Mutating an antibody Fv against a Strongyloidea HEAT repeat protein

The starting design is an antibody Fv whose heavy and light chains both sit against a largely helical surface of the target, a HEAT repeat protein from Strongyloidea (the sequence may be a single domain of it). All structures and binding outcomes here come from computer prediction, and none has been measured experimentally.

Target sequence: MSLSATKAVASDTKLFEAFIGRLNDINSKVSLDGLDTYLATLPVLCKMYSTETHLKAVLNQLVLALMSHLSSKSEEHRTTAQKCLRETIKQIDPASLSPAIAAATRKANIKQKPFMLSIFNRLNFNLYPTKPKQVEVVALPILWECLKAGLADSEMKKAVTEFAKGLEQLMGERALLDQGSMELDPQRKKLLESLIR

Starting design: VH: EVQLVESGGGLVQPGGSLRLSCAASGFTISKHLMSWVRQAPGKGLEWVANIFGFEGFNYYLDSLKGRFTISRDNAKNSLYLQMNSLRAEDTAVYYCAREFVGPGDRDAPWGQGTLVTVSS VL: DIQMTQSPSSLSASVGDRVTITCRASQGISKNLAWYQQKPGKAPKLLLYAASKHLSGVPSRFSGSGSGTDFTLTISSLQPEDFATYYCQQFNIDPSTFGQGTKVEIK

The two are predicted to dock like this:
């Protein structure tokens, strides 16, 4: 990652587009190198690009590219992708990142979604104090979808349980259950109640 | 009612180790974002680490990563800070705190603090 | 890490004075800023969150404003019990960071 600080503002999207290109490479050595390089350089790049609104243009693609490796046959790819996503939520403005994480979580397959829910859960804690309505609008539909789909998979049940408990802590039990009454049949509302107990 | 009580501070030599404890009462610690914050004598507040939910979301002040470990024991409703390779600059009062996370919270409780002194 | 810079480092004021403390973030944090009060020998207490919203029981003479990088805490009419050190804290991105503090001394 080679751009100087004086050139960085004009070319920040090009840097992240380059990361996305390497992350999406079909050659597994190239994509792993892309993950390692992203992880190593993201903190420095984010310091260089403080208050970056243009990053929004590539956030969806970036999150999807990182998420794609969560279901890789390679343990190293899976583990490194998790580290990349953790660093991403550490470094990038939560309000900008939240829509991309939510969209990716909705698209996630059964092997990806448990981790994406955990990422989204943690991100919501940074965002809720100032943007509670935004979090509720984005996060609650995902919770309702998960409850309606059923929780037969043990990893998914664990992840949805933690996601529900997170929203309970942010909103309060009464507010969460009132919203659940509006969106869930009685059976699914009882499921929600049992998860946050 | 809601209470956090730190313990485990004391005098320790450079290079030594200490484990701080924080006993929580009046709420379930596993449901909250919990943190350690320290304050060197006569100095300002410095965030140390936090812990919540799914493993892998323990965050640390970068300069302390690798030396300090935050953990919790849900059965004992307690938070811990394991401090290794202690240095003189780690001398501080260490506070356990429940981080404020929602607009409906009335409290952001802190413990009374426990003093750690790192000196020859 | 996001650096938080408070100004001034200390000030002296009389009961009844209007006191203003500023906090600047090294990058945008939206309104993800909290203000704490700490009296000598005590743990910090949260006063304001989300830049301007009061925690329950906080006197109305405390007010906060700002968004992005520049934030202000104002005490409209200083009282004897307001003698304390005040800290800003960003909670936008981990690790959370505090300003260096502003000591308010009552004359």
């Amino acid at each position: 990652m080679s751009l100087s600080a004086t050139k960085a503002v004009a070319s920040d999207t090009k840097l992240f587009e380059a990361f996305i290109g390497r992350l999406n490479d079909i050659n597994s050595k190239v994509s792993l190198d892309g993950l390692d390089t992203y992880l190593a350089t993201l903190p420095v790049l984010c310091k260089m690009y403080s208050t970056e609104t243009h990053l929004k243009a590539v956030l969806n693609q970036l999150v999807l590219a990182l998420m794609s490796h969560l279901s890789s046959k390679s343990e190293e790819h899976r583990t490194t992708a998790q580290k990349c996503l953790r660093e991403t939520i550490k470094q990038i403005d939560p309000a900008s990142l939240s829509p991309a994480i939510a969209a990716a979580t909705r698209k996630a397959n059964i092997k990806q979604k448990p981790f994406m829910l955990s990422i989204f859960n943690r991100l919501n804690f940074n965002l809720y104090p100032t943007k509670p309505k935004q979090v509720e609008v984005v996060a609650l539909p995902i919770l309702w979808e998960c409850l309606k789909a059923g929780l037969a998979d043990s990893e998914m049940k664990k992840a949805v349980t933690e996601f529900a408990k997170g929203l309970e802590q942010l909103m309060g039990e009464r507010a969460l259950l009132d919203q659940g009454s509006m969106e869930l049949d009685p059976q699914r509302k009882k499921l929600l109640e049992s998860l946050i107990r | 009612e809601v209470q956090l009580v730190e313990s485990g501070g004391g005098l320790v030599q450079p290079g030594g180790s200490l484990r701080l404890s924080c006993a929580a009462s009046g709420f379930t610690i596993s449901k909250h974002l919990m943190s350690w914050v320290r304050q060197a004598p006569g100095k300002g507040l410095e965030w140390v680490a936090n812990i919540f939910g799914f493993e892998g979301f323990n965050y640390y002040l970068d300069s302390l990563k690798g030396r300090f470990t935050i953990s919790r024991d849900n059965a004992k409703n307690s938070l811990y800070l394991q401090m290794n390779s202690l240095r003189a600059e780690d001398t501080a009062v260490y506070y356990c705190a429940r981080e404020f996370v929602g607009p409906g919270d009335r409290d952001a409780p802190w413990g009374q603090g426990t003093l750690v002194t790192v000196s020859s | 890490d996001i650096q938080m810079t408070q100004s001034p480092s200390s000030l002296s004021a009389s009961v009844g004075d209007r006191v203003t403390i500023t906090c600047r973030a090294s990058q945008g944090i939206s309104k993800n800023l909290a203000w704490y009060q700490q009296k000598p020998g005590k743990a910090p207490k949260l006063l304001l969150y989300a830049a301007s919203k009061h925690l329950s029981g906080v006197p109305s003479r405390f007010s906060g404003s700002g968004s992005g990088t520049d934030f202000t805490l104002t005490i409209s009419s200083l009282q004897p019990e307001d003698f304390a050190t005040y800290y800003c804290q960003q909670f936008n991105i981990d690790p959370s960071t505090f300003g260096q503090g502003t000591k308010v001394e009552i004359k």

Binder residues carry the prefix H: (heavy chain) or L: (light chain), and target residues have no prefix. Numbering runs sequentially along each chain and follows no antibody scheme.

CDR-H2 lays aromatic side chains across the target from Arg86 to Phe125, CDR-H3 reaches Phe125, Tyr128 and Leu170, and CDR-H1 meets Gln169. The light chain covers Asp93, Pro94 and the stretch from Asn126 to Thr130. Salt bridges join H:Asp62 to Lys90 and L:Asp94 to Arg122. Each candidate is made from the baseline, the best design so far, and compared with it.

Candidate 1. L:Asn32 in CDR-L1 hydrogen-bonds to Thr130 and the backbone of Asn126. What does L:Asn32Leu do? Result: Predicted affinity decreases, and the baseline stays. The complex cannot be modelled reliably, so the new contacts are unknown. A branched, greasy side chain may fit poorly against these polar groups.

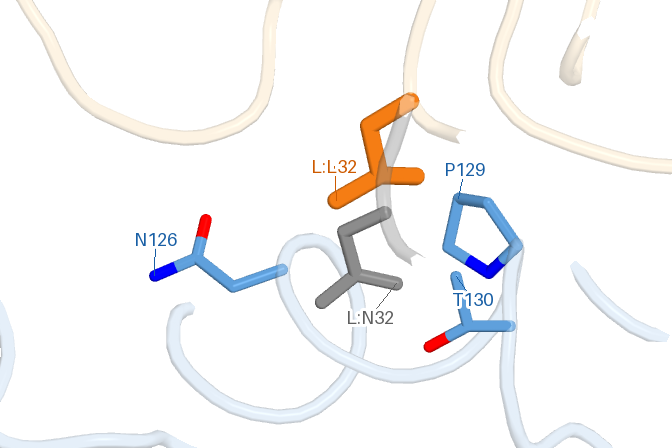
L:Asn32Leu near Asn126, Pro129 and Thr130, with the old side chain in gray, the new one in orange and target residues in blue. Only one of the repeated predictions is pictured each time, with dashes for its possible hydrogen bonds; the text counts only contacts that most of the models share.

Candidate 2. H:Leu33 in CDR-H1 rests against Phe125. How does H:Leu33Phe fare? Result: It is predicted to diminish binding sharply and is dropped. No dependable binding arrangement emerges. Both residues are hydrophobic, so the likely problem is a rigid ring too large for the space.

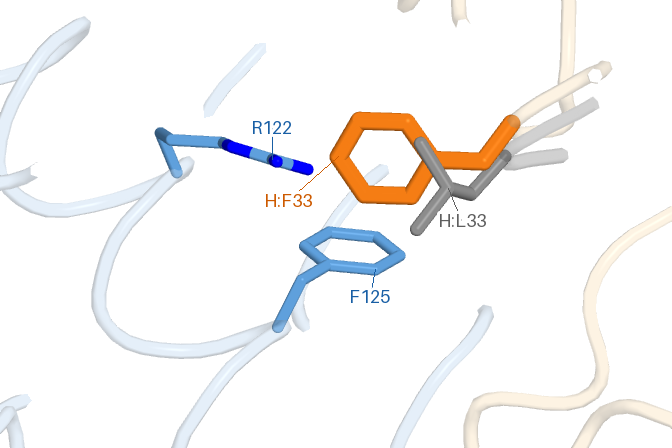
H:Leu33Phe beside Arg122 and Phe125.

Candidate 3. L:Asn92 in CDR-L3 hydrogen-bonds to Asp93, lies against Pro94 and bonds to Asn126 through its backbone. What follows from L:Asn92Ser? Result: Predicted binding is essentially unchanged, so the baseline stands. Serine only grazes Pro94, and neighbouring L:Ile93 leaves Lys90. The asparagine's contacts apparently contribute little.

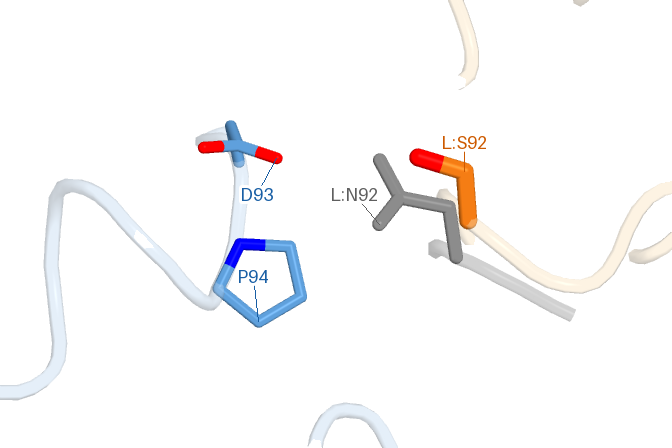
L:Asn92Ser beside Asp93 and Pro94.

Candidate 4. H:Tyr59 in CDR-H2 lies against Lys90 and Arg122. What is the effect of H:Tyr59Glu? Result: Predicted affinity stays about level, and the mutation is not kept. Glutamate forms a salt bridge with Lys90, and L:Ala50 gains contact with Pro129. However, H:Asp62 loses its own bridge to Lys90 and H:Phe57 loses Ile89. The acid suits these basic neighbours but seems merely to trade one set of interactions for another.

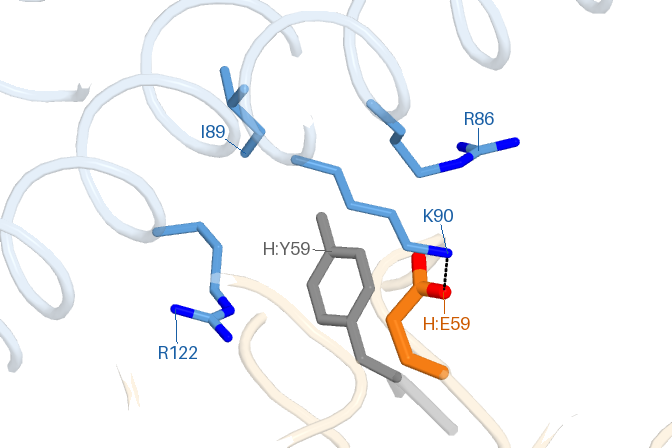
H:Tyr59Glu among Arg86, Ile89, Lys90 and Arg122.

Candidate 5. H:Phe57 in CDR-H2 nestles among Arg86, Ile89, Ser118, Ile119 and Arg122. How does H:Phe57Tyr compare? Result: This is expected to be a much weaker binder and is set aside. Its placement on the target is uncertain. The pocket, lined partly by isoleucines, probably offers the added hydroxyl neither room nor a good hydrogen-bond partner.

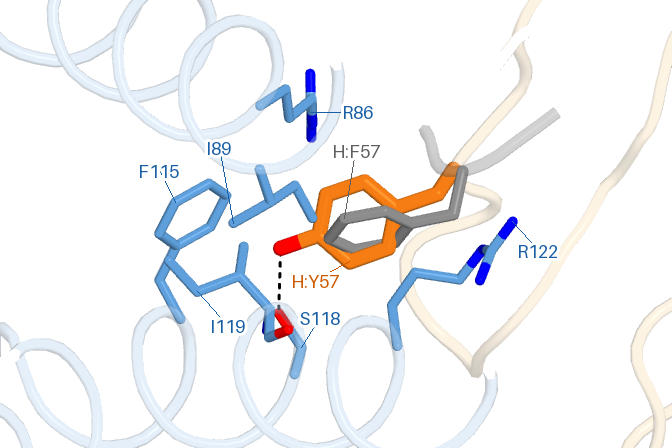
H:Phe57Tyr with Arg86, Ile89, Phe115, Ser118, Ile119 and Arg122.

Candidate 6. The framework residue L:Tyr49 just brushes Pro129. What happens with L:Tyr49Ala? Result: Predicted binding is greatly reduced, and the baseline is retained. No trustworthy model of the complex is obtained. So faint a contact does not explain the loss, and the ring may instead support the binder's own loops.

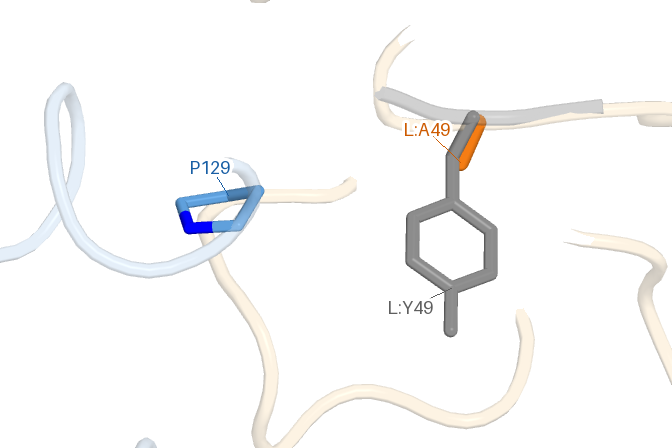
L:Tyr49Ala near Pro129, with the variant laid onto the earlier design's pose.

Candidate 7. L:Asn92 still contacts Asp93, Pro94 and Asn126. What does L:Asn92His bring? Result: There is no clear change in predicted affinity, and the baseline stays. Histidine makes only a glancing contact with Asp93. Since a small serine and a larger ring behave alike, the position seems tolerant.

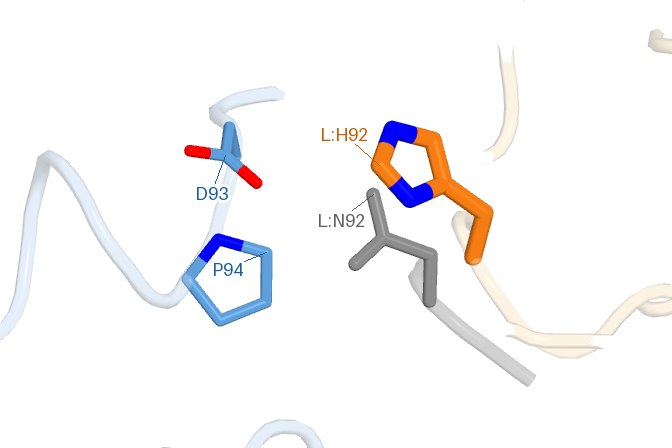
L:Asn92His beside Asp93 and Pro94.

Candidate 8. H:Gly104 in CDR-H3 has no lasting contact with the target. What is the effect of H:Gly104Lys? Result: It is predicted to boost binding greatly and becomes the baseline. Lysine hydrogen-bonds to the backbone of Gln169 and lies against Gln169 and Gly172. Elsewhere, H:Phe54 gains contact with Lys165, while L:Ile93 leaves Lys90. The long side chain reaches the end of a target helix, where exposed carbonyls generally welcome a positive charge, and this plausibly adds an anchor.

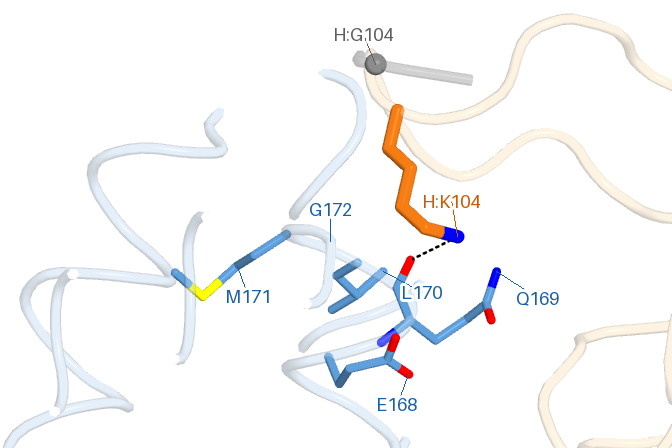
H:Gly104Lys alongside Glu168, Gln169, Leu170, Met171 and Gly172.

Candidate 9. In the new baseline, H:Phe54 of CDR-H2 covers Glu162, Lys165 and Gly166. How does H:Phe54Leu fare? Result: Predicted affinity decreases steeply, so phenylalanine stays. Leucine reaches only Glu162. H:Gly56 loses its backbone hydrogen bond to Arg86 and H:Phe57 loses Ile89, although a few contacts appear elsewhere, including one from H:His32 to Gln169. A flat ring probably covers the helix at Gly166 better and helps keep the loop seated.

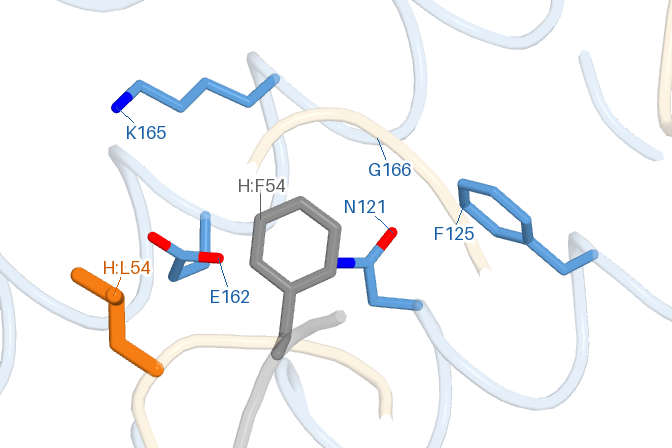
H:Phe54Leu with Asn121, Phe125, Glu162, Lys165 and Gly166.

Candidate 10. L:Asp94 in CDR-L3 touches Lys90 and forms a salt bridge with Arg122. What follows from L:Asp94Glu? Result: Predicted binding is improved, and the mutation joins H:Gly104Lys in the baseline. Glutamate keeps both interactions and adds a hydrogen bond between its backbone and that of Lys90. L:Ile93 gains Gln91, and H:Lys104 shifts its packing from Gln169 to Met171. The extra methylene may let the loop settle while the charge still reaches Arg122.

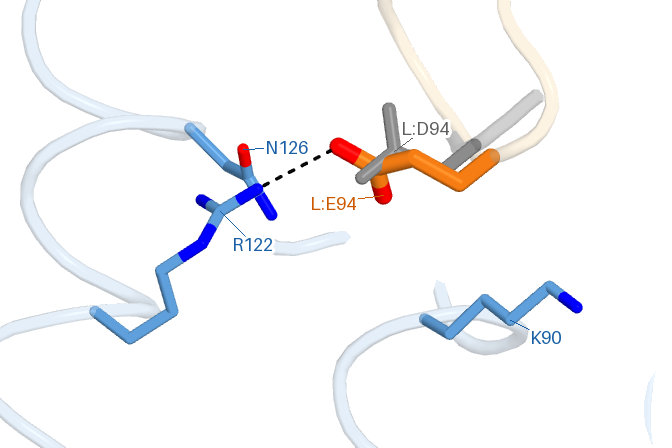
L:Asp94Glu with Lys90, Arg122 and Asn126.

Candidate 11. L:Phe91 in CDR-L3 sits against Pro129 and Thr130. What does L:Phe91Met do? Result: Predicted binding is much as before, and the mutation is not adopted. Methionine holds no consistent target contact, and H:Pro103 loses Tyr128. Meanwhile, L:Asn32 engages Asn126 and Thr130, and L:Asn92 bonds to Asp93, which may offset the losses.

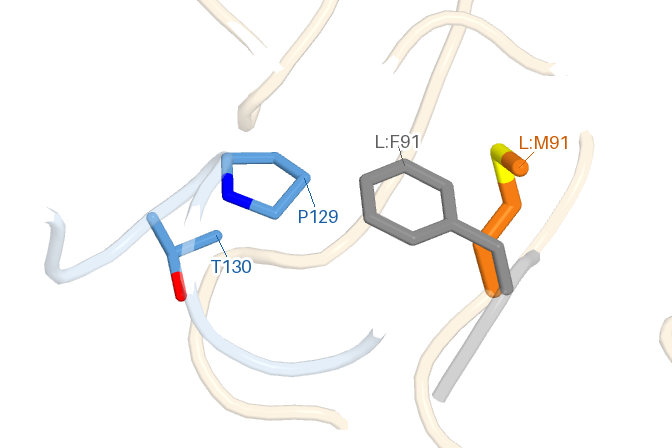
L:Phe91Met near Pro129 and Thr130.

Candidate 12. H:Gly102 in CDR-H3 skims Tyr128. How does H:Gly102Ser compare? Result: Predicted affinity holds about steady, leaving the baseline in place. Serine fits against Tyr128 and Leu170 and hydrogen-bonds to the Leu170 backbone, while H:Lys104 adds contacts with Gln169 and Leu170. However, H:Phe54 loses Lys165 and Gly166, and L:Ile93 loses Gln91. The gains and losses may cancel.

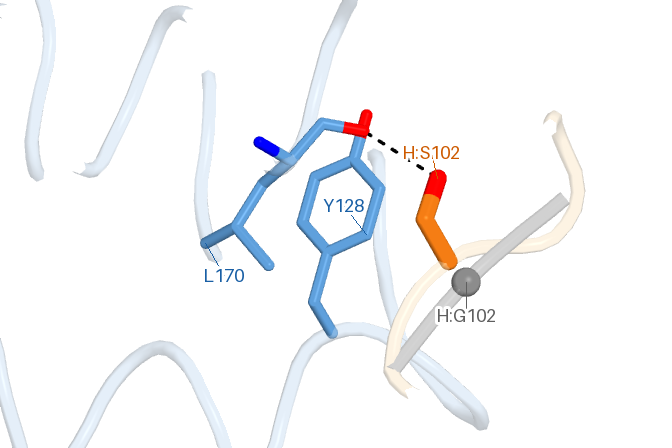
H:Gly102Ser beside Tyr128 and Leu170.

Candidate 13. H:Tyr59 now hydrogen-bonds to the backbone of Arg86 as well as touching Lys90 and Arg122. What happens with H:Tyr59Arg? Result: A far weaker binder is expected, and tyrosine stays. The new arginine sits close to Arg122, H:Leu33 loses contact with that residue, and H:Lys31 loses Gln169 and a salt bridge to Glu168. Because glutamate was tolerated here, charge repulsion is a likelier cause than loss of the ring.

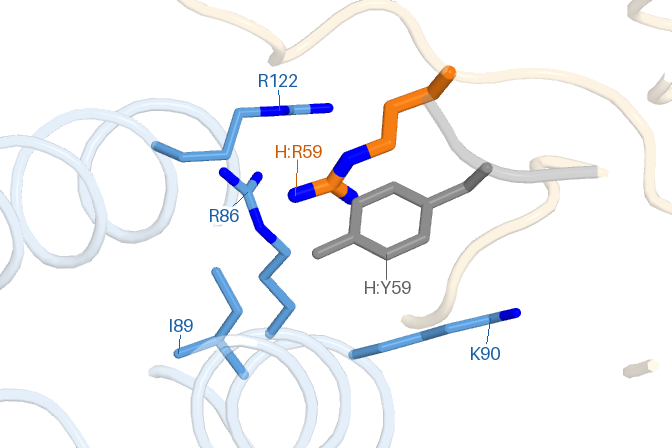
H:Tyr59Arg among Arg86, Ile89, Lys90 and Arg122.

Candidate 14. In this baseline, L:Asn32 has only light contact with Asp93, Asn126 and Thr130. What is the effect of L:Asn32Gly? Result: Predicted binding is about unchanged, and the baseline stands. Glycine grazes Thr130, L:Asn92 bonds to Asp93 and L:Ile93 gains Ile92, while H:His32 leaves Gln169. The side chain seems dispensable, which suggests that leucine's earlier penalty came from hydrophobic bulk, although that baseline was different.

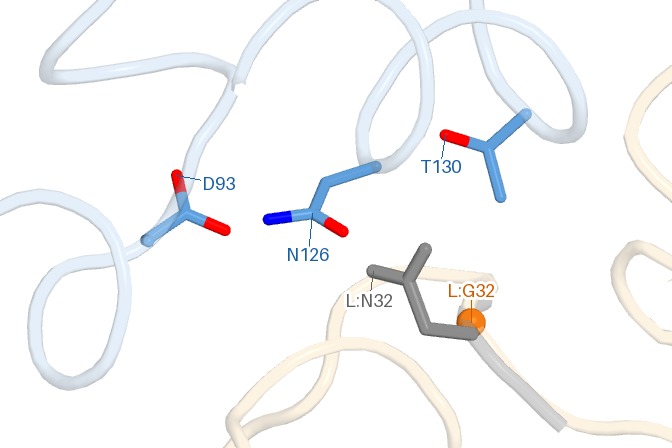
L:Asn32Gly near Asp93, Asn126 and Thr130.

Candidate 15. In CDR-H3, H:Glu99 makes no persistent target contact, and H:Gly102 skims Tyr128. How does H:Glu99Lys + H:Gly102Ser fare? Result: Predicted affinity increases, and both mutations enter the baseline. Serine again meets Tyr128 and Leu170 and bonds to the Leu170 backbone, and H:Lys104 regains its bond to the Gln169 backbone. Since serine alone made no clear difference, H:Lys99 appears to matter, by itself or in combination. It has no stable target contact, so the contacts do not explain its role. An effect on loop shape or charge is possible.

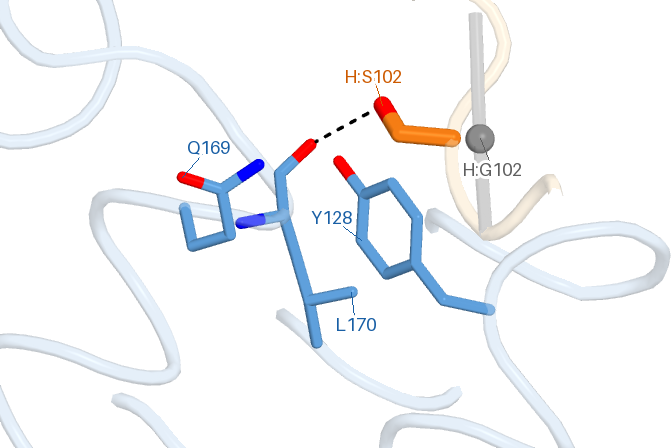
H:Gly102Ser, one mutation of the pair, with Tyr128, Gln169 and Leu170.

Candidate 16. L:Gln27 in CDR-L1 leans on Ser50. What does L:Gln27Asp bring? Result: Predicted affinity is little altered, and glutamine is retained. Aspartate hydrogen-bonds to Ser50, but at the edge of the interface such a bond probably gains little over bonding to water.

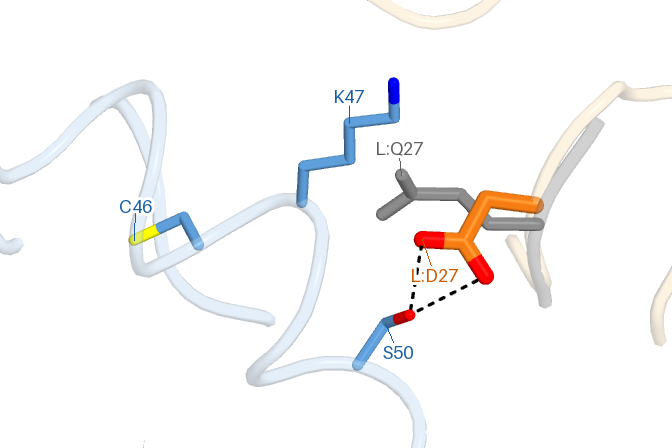
L:Gln27Asp near Cys46, Lys47 and Ser50.

Candidate 17. H:Phe54 covers Glu162, Lys165 and Gly166, while H:Phe57 sits among Arg86, Ile89, Ser118, Ile119 and Arg122. What follows from H:Phe54Tyr + H:Phe57Leu? Result: The pair is predicted to diminish binding and is dropped. Tyrosine contacts only Glu162, including a hydrogen bond from its own backbone, and leucine keeps only Arg122. H:Gly56 loses its bond to Arg86, while H:His32 gains one to Gln169. Reduced packing is the likely cause, but the loss cannot be assigned to either mutation alone.

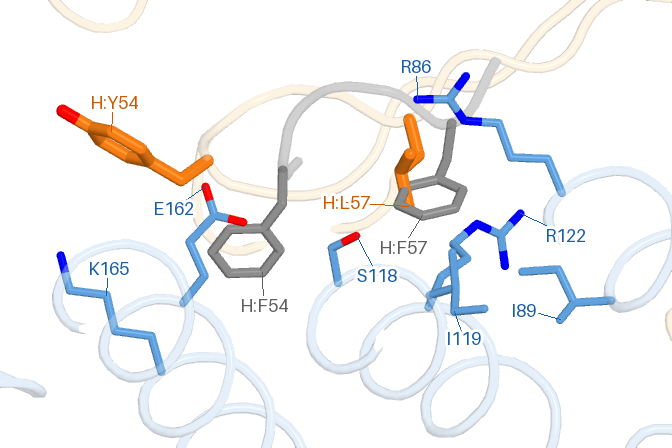
H:Phe54Tyr + H:Phe57Leu with Arg86, Ile89, Ser118, Ile119, Arg122, Glu162 and Lys165.

The best design overall is candidate 15, which carries H:Glu99Lys + H:Gly102Ser + H:Gly104Lys + L:Asp94Glu. It is expected to be a much stronger binder than the starting design, and its interface is modelled with confidence.

Final design: VH: EVQLVESGGGLVQPGGSLRLSCAASGFTISKHLMSWVRQAPGKGLEWVANIFGFEGFNYYLDSLKGRFTISRDNAKNSLYLQMNSLRAEDTAVYYCARKFVSPKDRDAPWGQGTLVTVSS VL: DIQMTQSPSSLSASVGDRVTITCRASQGISKNLAWYQQKPGKAPKLLLYAASKHLSGVPSRFSGSGSGTDFTLTISSLQPEDFATYYCQQFNIEPSTFGQGTKVEIK

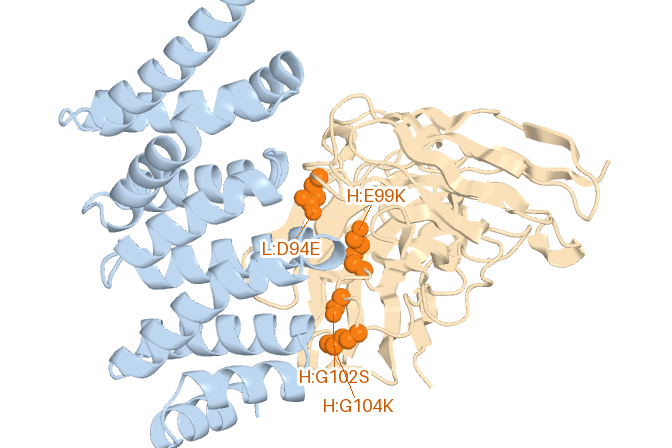
The whole final complex, with the target in pale blue, the binder in pale orange and side chains that differ from the start as orange spheres.

Against this target, the predictions favor a closely fitted hydrophobic core. Phenylalanine is preferred at H:57, in the pocket by Ile89 and Ile119, and at H:54, over Lys165 and Gly166. H:Leu33 suits the space near Arg122 and Phe125, and H:Phe52 and H:Val101 complete the packing on Phe125, though neither was varied.

Around that core, they favor an acid at L:94 facing Lys90 and Arg122, with glutamate ahead of aspartate, and tyrosine or glutamate at H:59. The helix end from Gln169 to Gly172 is best served by the long, positive H:Lys104, with a further predicted gain from H:Lys99 and H:Ser102 together. The substitutions tried at L:27, L:91 and L:92 make little predicted difference.

The changes the predictions disfavor are a positive charge at H:59, a bulky ring at H:33, an added hydroxyl at H:57, leucine at H:54 or L:32, and removal of the L:Tyr49 ring, however little it touches the target.